# Shaping a nanobody against a Penicillium cyanovirin-N domain protein

Target, a cyanovirin-N domain-containing protein (possibly one domain of it): MRLNLPLVLGMATSASALWSVTYYTASDCSGAGKEIGGFEAGCQALETGTKSVMVSTDSGNNITLSTGINCNSPYEDPIPSEVTGRCVNAAIRSFLSY

Starting nanobody: QWQLVESGGGLVQAGGSLRLSCTASGRTFSEYAMGWYRQTAGNEREWVAYIFPNGKIVYADSVKGRFTISRDNAKNTVYLQMNSLKPEDTAVYYCAAFRTRSSGNIKIIVDMSWGQGTPVTVSS

The predicted pose of the binder on its target:
């Protein structure tokens, strides 16, 4: 559907829609999540209590996850994603887009 | 692991300039993302700027247009040129280095190192 038609229009007007991070207070990216997208490059905070995150990005944008505030801590979990693909089961506190 | 050593901090008047340097020892510097953070008493370290291996650069809004980050991979050194300094820029400035590992579209910080910090005081 969105492949056919007003794609040009949508793509042309959405300067910041090329990536998003959705964070969840439940594991496995389940339940209602909160989405952050449309921000310029930089470090963004997530709410305390986050247990999982889902990342959506295109080939030109990178999302790097951190377990600390202000993107200041490495992710120590030996399994980057327990659920297939893009869901990360970890207490992510911030992420870096660039 | 490897060591990061900052230099160039000091006392400067508002409106002035300083250039910070951070030299890494003994590793393949070009594979690392480099960044500057700063910290005031009683607060957490906050990011200031990043420069990535692919050449992308990111600034915090509070320093955009005044600070410039750069790197010289041949010297294993990252720089922070700080212009138009304000009293609110007073902090201990830390160099940070990190690598990421990819899992599909997701990147994860897997190695992060800090320098000892270099104090910067901006007086009015």
């Amino acid at each position: 559907m969105r492949l056919n038609l007003p794609l040009v229009l949508g793509m042309a007007t959405s300067a910041s829609a090329l990536w998003s991070v959705t964070y969840y207070t439940a594991s496995d990216c389940s339940g209602a999540g909160k989405e952050i997208g449309g921000f310029e490059a930089g470090c963004q905070a997530l709410e305390t209590g986050t247990k999982s995150v889902m990342v959506s990005t295109d080939s030109g944008n990178n999302i790097t996850l951190s377990t600390g505030i202000n993107c200041n801590s490495p992710y120590e979990d030996p399994i980057p994603s327990e659920v297939t693909g893009r869901c990360v089961n970890a207490a992510i506190r911030s992420f870096l887009s660039y | 692991q490897w060591q990061l050593v900052e230099s160039g901090g000091g006392l400067v008047q508002a409106g002035g300039s300083l250039r910070l340097s951070c030299t890494a020892s003994g590793r393949t510097f070009s594979e690392y993302a480099m960044g500057w953070y700063r910290q005031t008493a009683g607060n957490e370290r906050e990011w200031v700027a990043y420069i990535f291996p692919n050449g992308k650069i990111v600034y915090a809004d509070s320093v955009k247009g005044r600070f410039t980050i750069s790197r010289d991979n041949a010297k294993n050194t990252v720089y922070l040129q700080m212009n138009s300094l304000k009293p609110e820029d007073t902090a201990v400035y830390y160099c940070a280095a990190f690598r990421t590992r990819s899992s599909g579209n997701i990147k994860i910080i897997v190695d992060m190192s800090w320098g000892q910090g270099t104090p910067v005081t901006v007086s009015s």

The site spans target strands, including N62 to S66 and L96 to Y98, and neighboring loops such as I69 to Y75. The nanobody meets it with CDR2, CDR3 and framework residues. Numbering is sequential along each chain rather than by an antibody scheme.

All structures and effects on binding are computed, with nothing measured in a laboratory. Each variant changes the best design so far and is compared with it.

## 1. Position 50

Binder Y50, in CDR2, rests against target L96. What does Y to R at position 50 do?

Result: Predicted binding is weaker, and no reliable pose emerges. A charged side chain probably suits the nonpolar leucine less than a ring does.

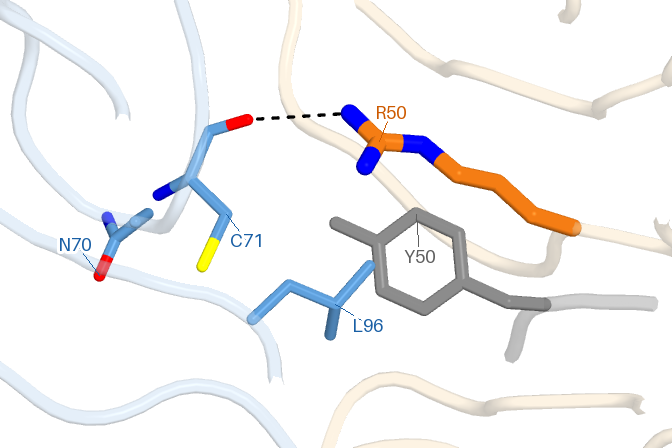
Y (gray) to R (orange) at position 50, with target N70, C71 and L96 in blue. Only one of the repeated predictions is pictured each time, with dashes for its possible hydrogen bonds; the text goes by what most predictions agree on, which may be fewer bonds.

## 2. Positions 50 and 110

Binder Y50 touches target L96, while binder V110 has no steady partner. How do Y to I at position 50 and V to L at position 110 fare?

Result: The pair is expected to hurt. With the binder's placement uncertain, contacts cannot explain why.

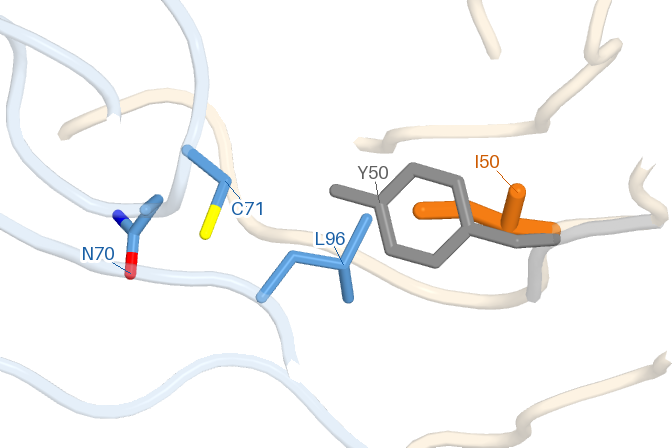
Y to I at position 50, overlaid on the earlier pose, with target N70, C71 and L96.

## 3. Positions 101 and 108

In CDR3, R101 grazes target D77 and P80, and I108 meets target Y75. What follows from R to Y at position 101 and I to V at position 108?

Result: This variant is predicted to bind more tightly and becomes the best design so far. Y101 lies against target I79, and V108 against target Y75 and P80. Binder I109 gains a backbone hydrogen bond with target L65. Nonpolar fit may improve, though neither change can be credited alone.

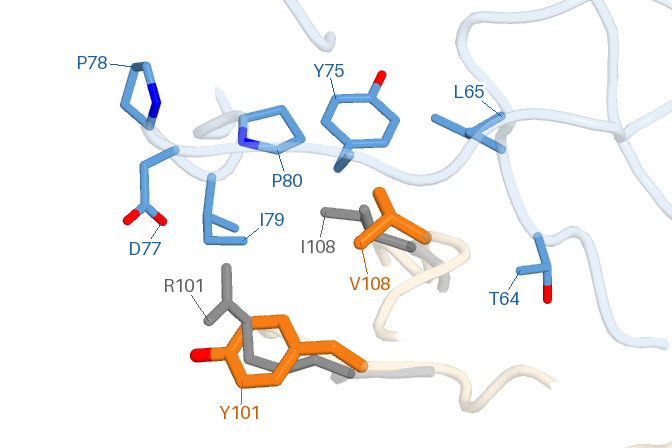
R to Y at position 101 and I to V at position 108, with target Y75, I79 and P80.

## 4. Position 107

Binder K107 hydrogen-bonds to target N62, touches T64 and pairs backbones with L65. What about K to F at position 107?

Result: Computed binding goes down sharply. The ring contacts target N62, I63 and T64, and backbone pairing persists, but the bond to N62 disappears. These partly polar surroundings may favor lysine.

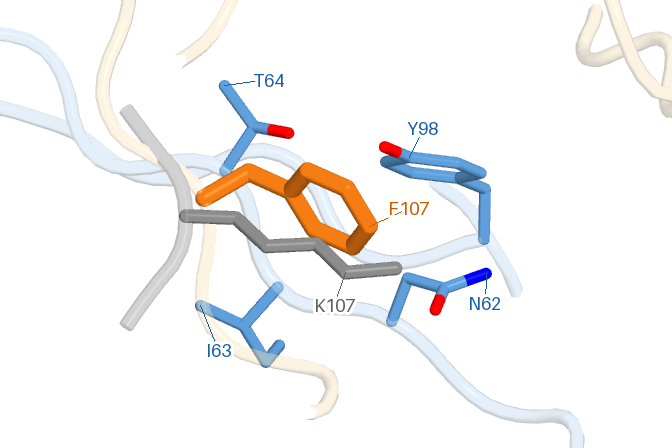
K to F at position 107, with target N62, I63 and T64.

## 5. Positions 52 and 112

Binder F52 covers target L96 and Y98, and binder M112 lies along target N72 to P74. How do F to M at position 52 and M to W at position 112 fare?

Result: They are predicted to destabilize the complex. M52 loses target L96 and W112 loses target P74; either nonpolar loss could matter.

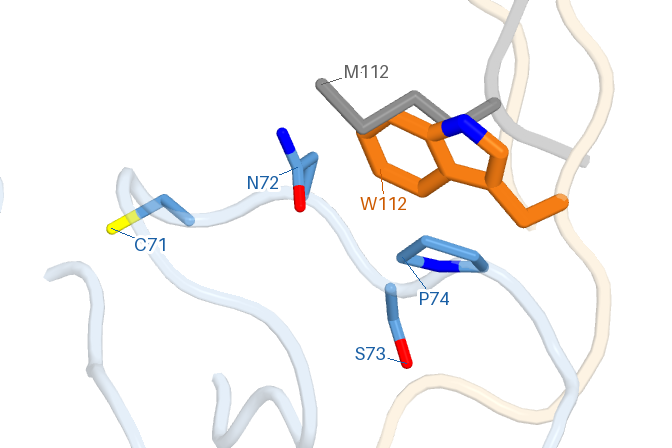
M to W at position 112, with target N72, S73 and P74.

## 6. Positions 105 and 107

Binder N105 brushes target E82, while binder K107 engages target N62, T64 and L65. What do N to G at position 105 and K to L at position 107 do?

Result: Predicted binding is much weaker, with no dependable pose. Losing lysine's polar tip may again be costly, but glycine could also loosen the loop.

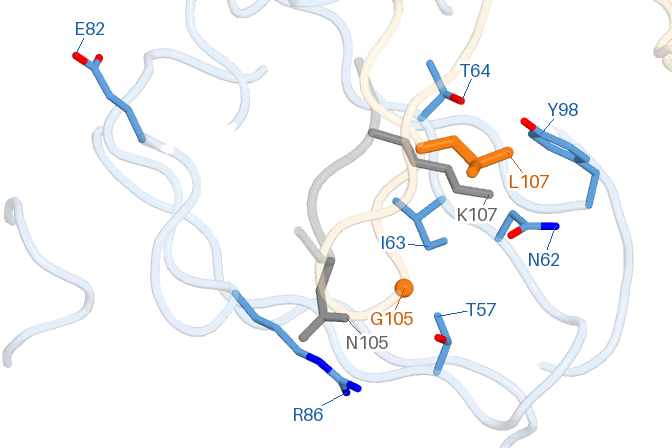
N to G at position 105 and K to L at position 107, with target N62, T64 and E82.

## 7. Position 98

Binder F98, in CDR3, leans on target L96. What follows from F to R at position 98?

Result: The change is expected to hurt greatly, and the pose is unresolved. As at position 50, charge beside this leucine seems unwelcome.

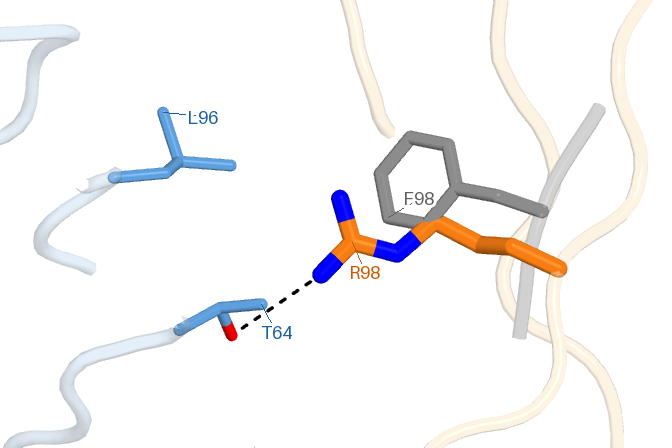
F to R at position 98, with target T64 and L96.

## 8. Positions 50 and 112

Binder Y50 meets target L96, and binder M112 meets target N72 to P74. What about Y to M at position 50 with M to F at position 112?

Result: Computed binding goes down. M50 retains target L96, while F112 touches target P74 and E76. The pose shifts and framework contacts with target I69 and N70 vanish, perhaps outweighing the new ones.

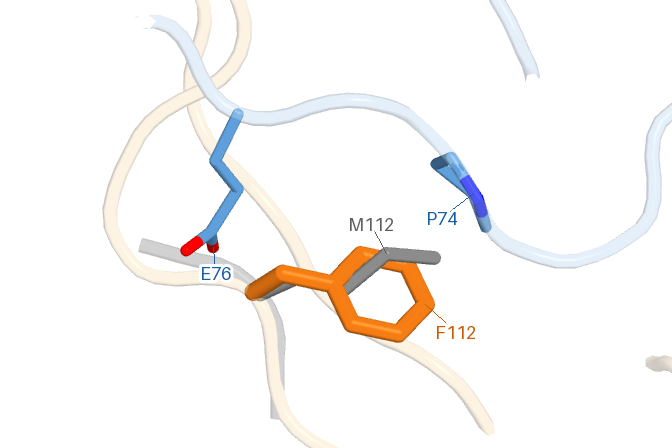
M to F at position 112, with target P74 and E76 and the old binder overlaid on the new pose.

## 9. Position 58

Binder V58, in CDR2, touches target A41. How does V to A at position 58 fare?

Result: The variant is predicted to bind more weakly. Alanine still reaches target A41, so the contacts offer no clear explanation; it may simply bury less surface.

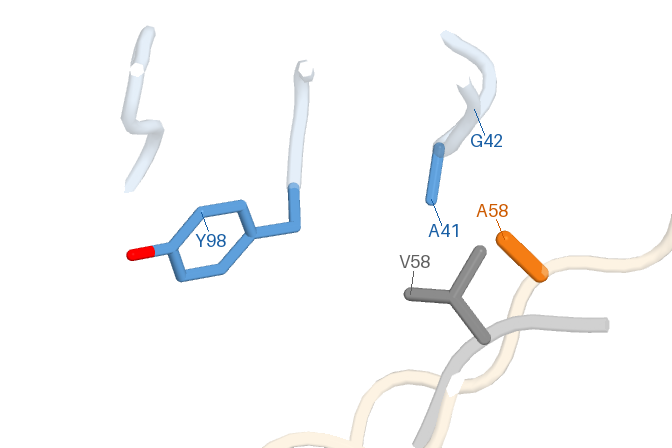
V to A at position 58, with target A41, G42 and Y98.

## 10. Position 102

Binder S102, in CDR3, makes no lasting target contact. What does S to G at position 102 do?

Result: Predicted binding is stronger, making this the best design so far. Glycine only skims target V83, but binder N105 gains hydrogen bonds to the backbone of target D58 and N61. Glycine's flexibility may let the loop settle more favorably.

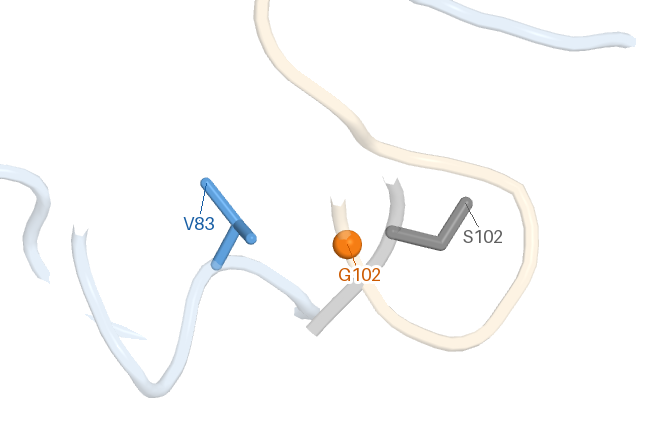
S to G at position 102, with target V83.

## 11. Positions 106 and 108

Binder I106 touches target V55, and binder V108 sits against target L65, Y75 and I79. What follows from I to M at position 106 and V to M at position 108?

Result: The pair is predicted to destabilize the complex. Both methionines reach target V88, but M108 loses target I79, and binder K56 loses hydrogen bonds to target G60 and Y98. Longer side chains here may disturb the fit elsewhere.

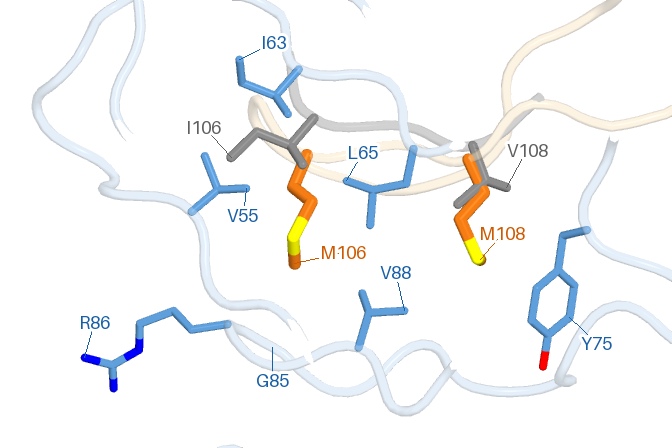
I to M at position 106 and V to M at position 108, with target V55, L65, Y75 and V88.

## 12. Position 105

Binder N105 hydrogen-bonds to the backbone of target D58 and N61, touches N62 and pairs backbones with I63. What about N to L at position 105?

Result: Computed binding drops. Leucine contacts target N61 and N62 and keeps the backbone pairing, but its side chain cannot hydrogen-bond, the likely cost.

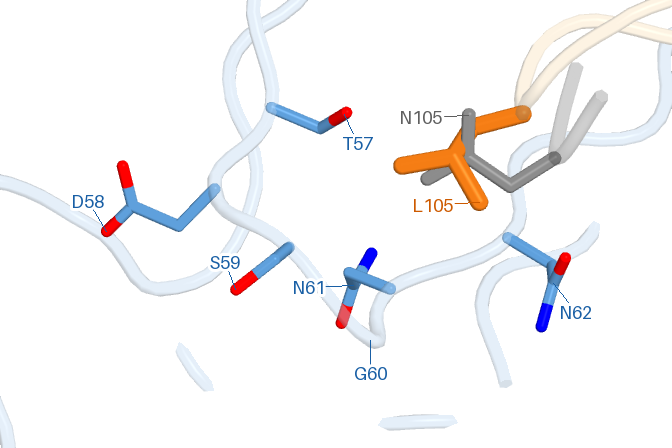
N to L at position 105, with target D58, N61 and N62.

## 13. Position 105

With binder N105 bonded to the backbone of target D58 and N61, how does N to K at position 105 fare?

Result: This variant is predicted to bind far more weakly. Lysine keeps only the backbone pairing with target I63. Polarity alone seems insufficient; asparagine's short amide probably supplies the geometry needed.

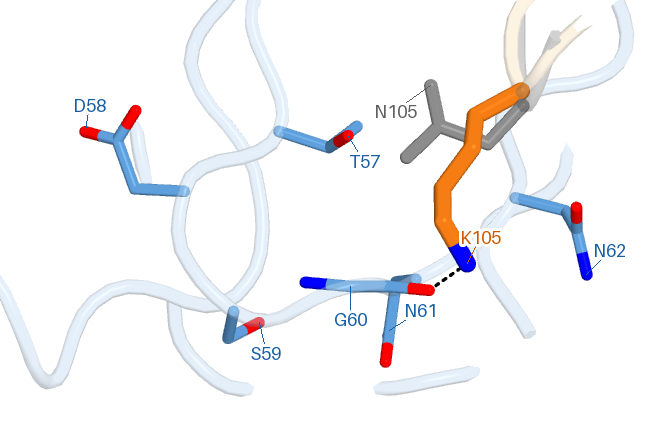
N to K at position 105, with target D58, N61 and N62.

## 14. Position 58

Binder V58 now contacts target A41, G42 and Y98. What does V to Y at position 58 do?

Result: Computed binding falls steeply. Tyrosine hydrogen-bonds to the backbone of target Y98 but loses G42, while binder K56 loses its hold on target Y98. The ring may crowd out its neighbor.

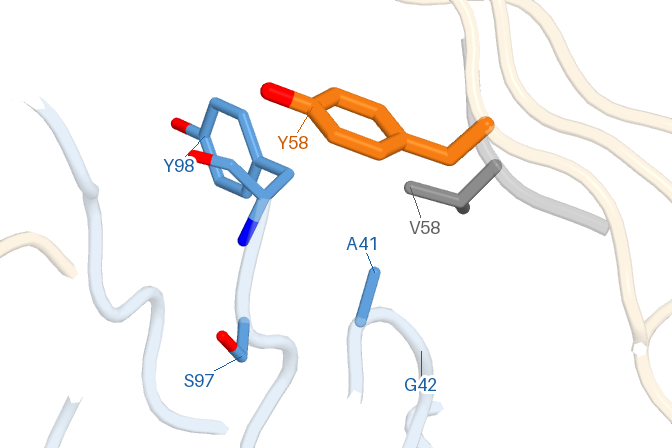
V to Y at position 58, with target A41, G42 and Y98.

## 15. Position 109

Binder I109 touches target T64, C71 and P74 and pairs backbones with L65 and Y75. What follows from I to P at position 109?

Result: The change is expected to hurt. Contact with target C71 and the bond to L65 disappear. Proline lacks a backbone NH, which probably interrupts the pairing.

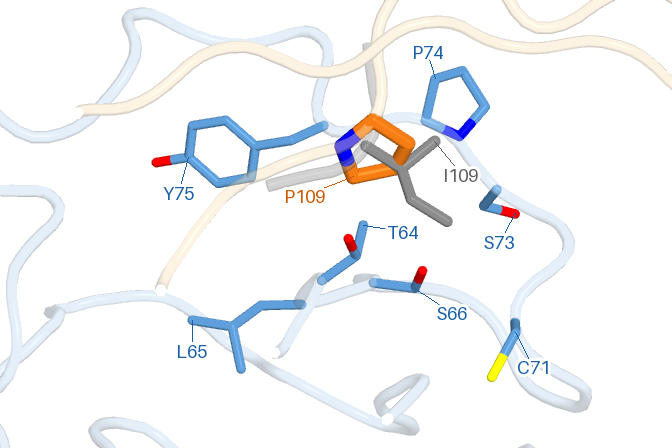
I to P at position 109, with target L65, C71, P74 and Y75.

## 16. Positions 50 and 111

Binder Y50 rests on target L96, and binder D111 grazes target P74. What about Y to W at position 50 with D to V at position 111?

Result: Predicted binding is far weaker. W50 adds target T64 and V111 meets target P74, but the binder shifts, losing framework hydrogen bonds to target N70. Tryptophan's bulk may contribute, though its effect is not isolated.

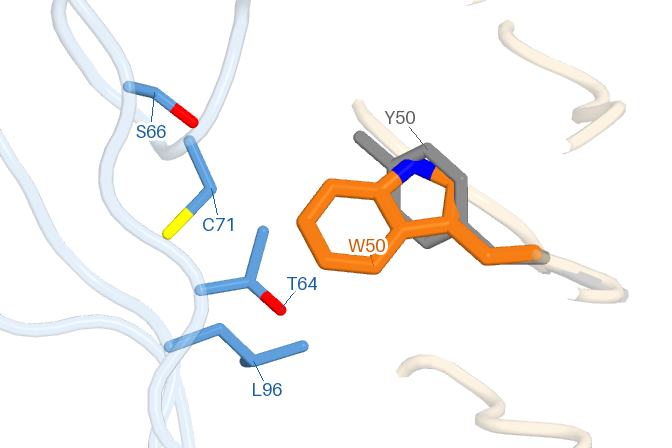
Y to W at position 50, with target T64 and L96 and the old binder overlaid on the new pose.

## 17. Positions 58 and 103

Binder V58 meets target A41, G42 and Y98, while binder S103 brushes target T84. How do V to W at position 58 and S to R at position 103 fare?

Result: They are predicted to destabilize the complex greatly, leaving no trustworthy pose. Crowding at position 58 would fit the tyrosine result, but arginine may share responsibility.

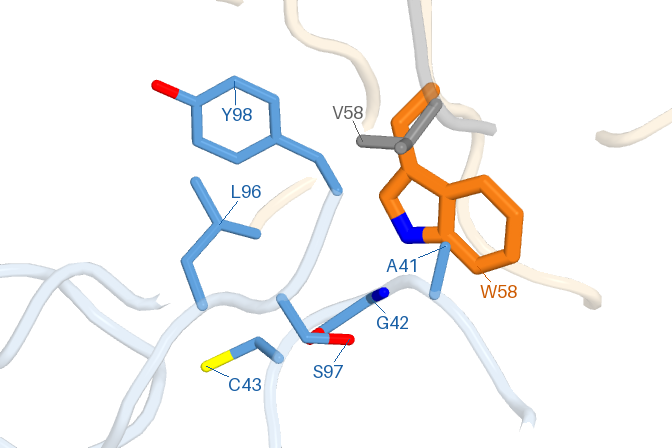
V to W at position 58, with target A41, G42 and Y98.

## What the predictions favor

Variant 10 is the overall best, with R to Y at position 101, S to G at position 102 and I to V at position 108. It is predicted to bind far more tightly than the start, with moderate confidence in the modelled interface.

Final nanobody: QWQLVESGGGLVQAGGSLRLSCTASGRTFSEYAMGWYRQTAGNEREWVAYIFPNGKIVYADSVKGRFTISRDNAKNTVYLQMNSLKPEDTAVYYCAAFRTYGSGNIKVIVDMSWGQGTPVTVSS

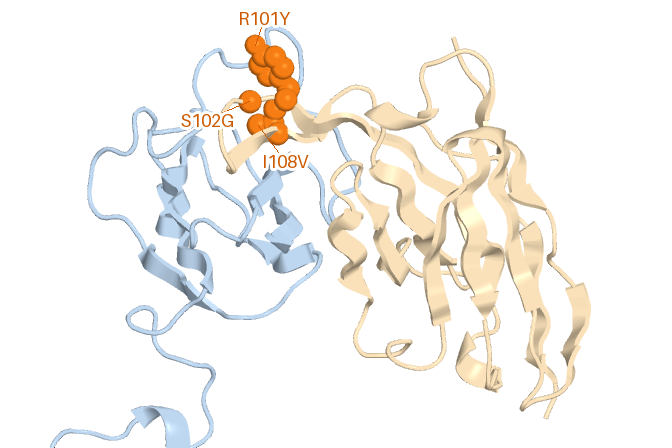
The final complex, with the target pale blue, the binder pale orange and changed side chains as orange spheres.

The predictions favor a CDR3 whose backbone at positions 105, 107 and 109 pairs with target I63, L65 and Y75. They prefer asparagine at binder position 105 for its hydrogen bonds, lysine at 107 and flexible glycine at 102. Binder Y101, I106, V108, I109 and M112 supply nonpolar contact.

Around target L96, they favor the binder's aromatic Y50, F52 and F98. Binder position 58 suits valine over smaller or much larger side chains, apparently leaving K56 room to reach target Y98. Framework Y37 and R45 hydrogen-bond to target N70.

The changes to avoid, by these predictions, are arginine beside target L96, large rings at binder position 58, nonpolar replacements at 105 or 107, and proline at 109.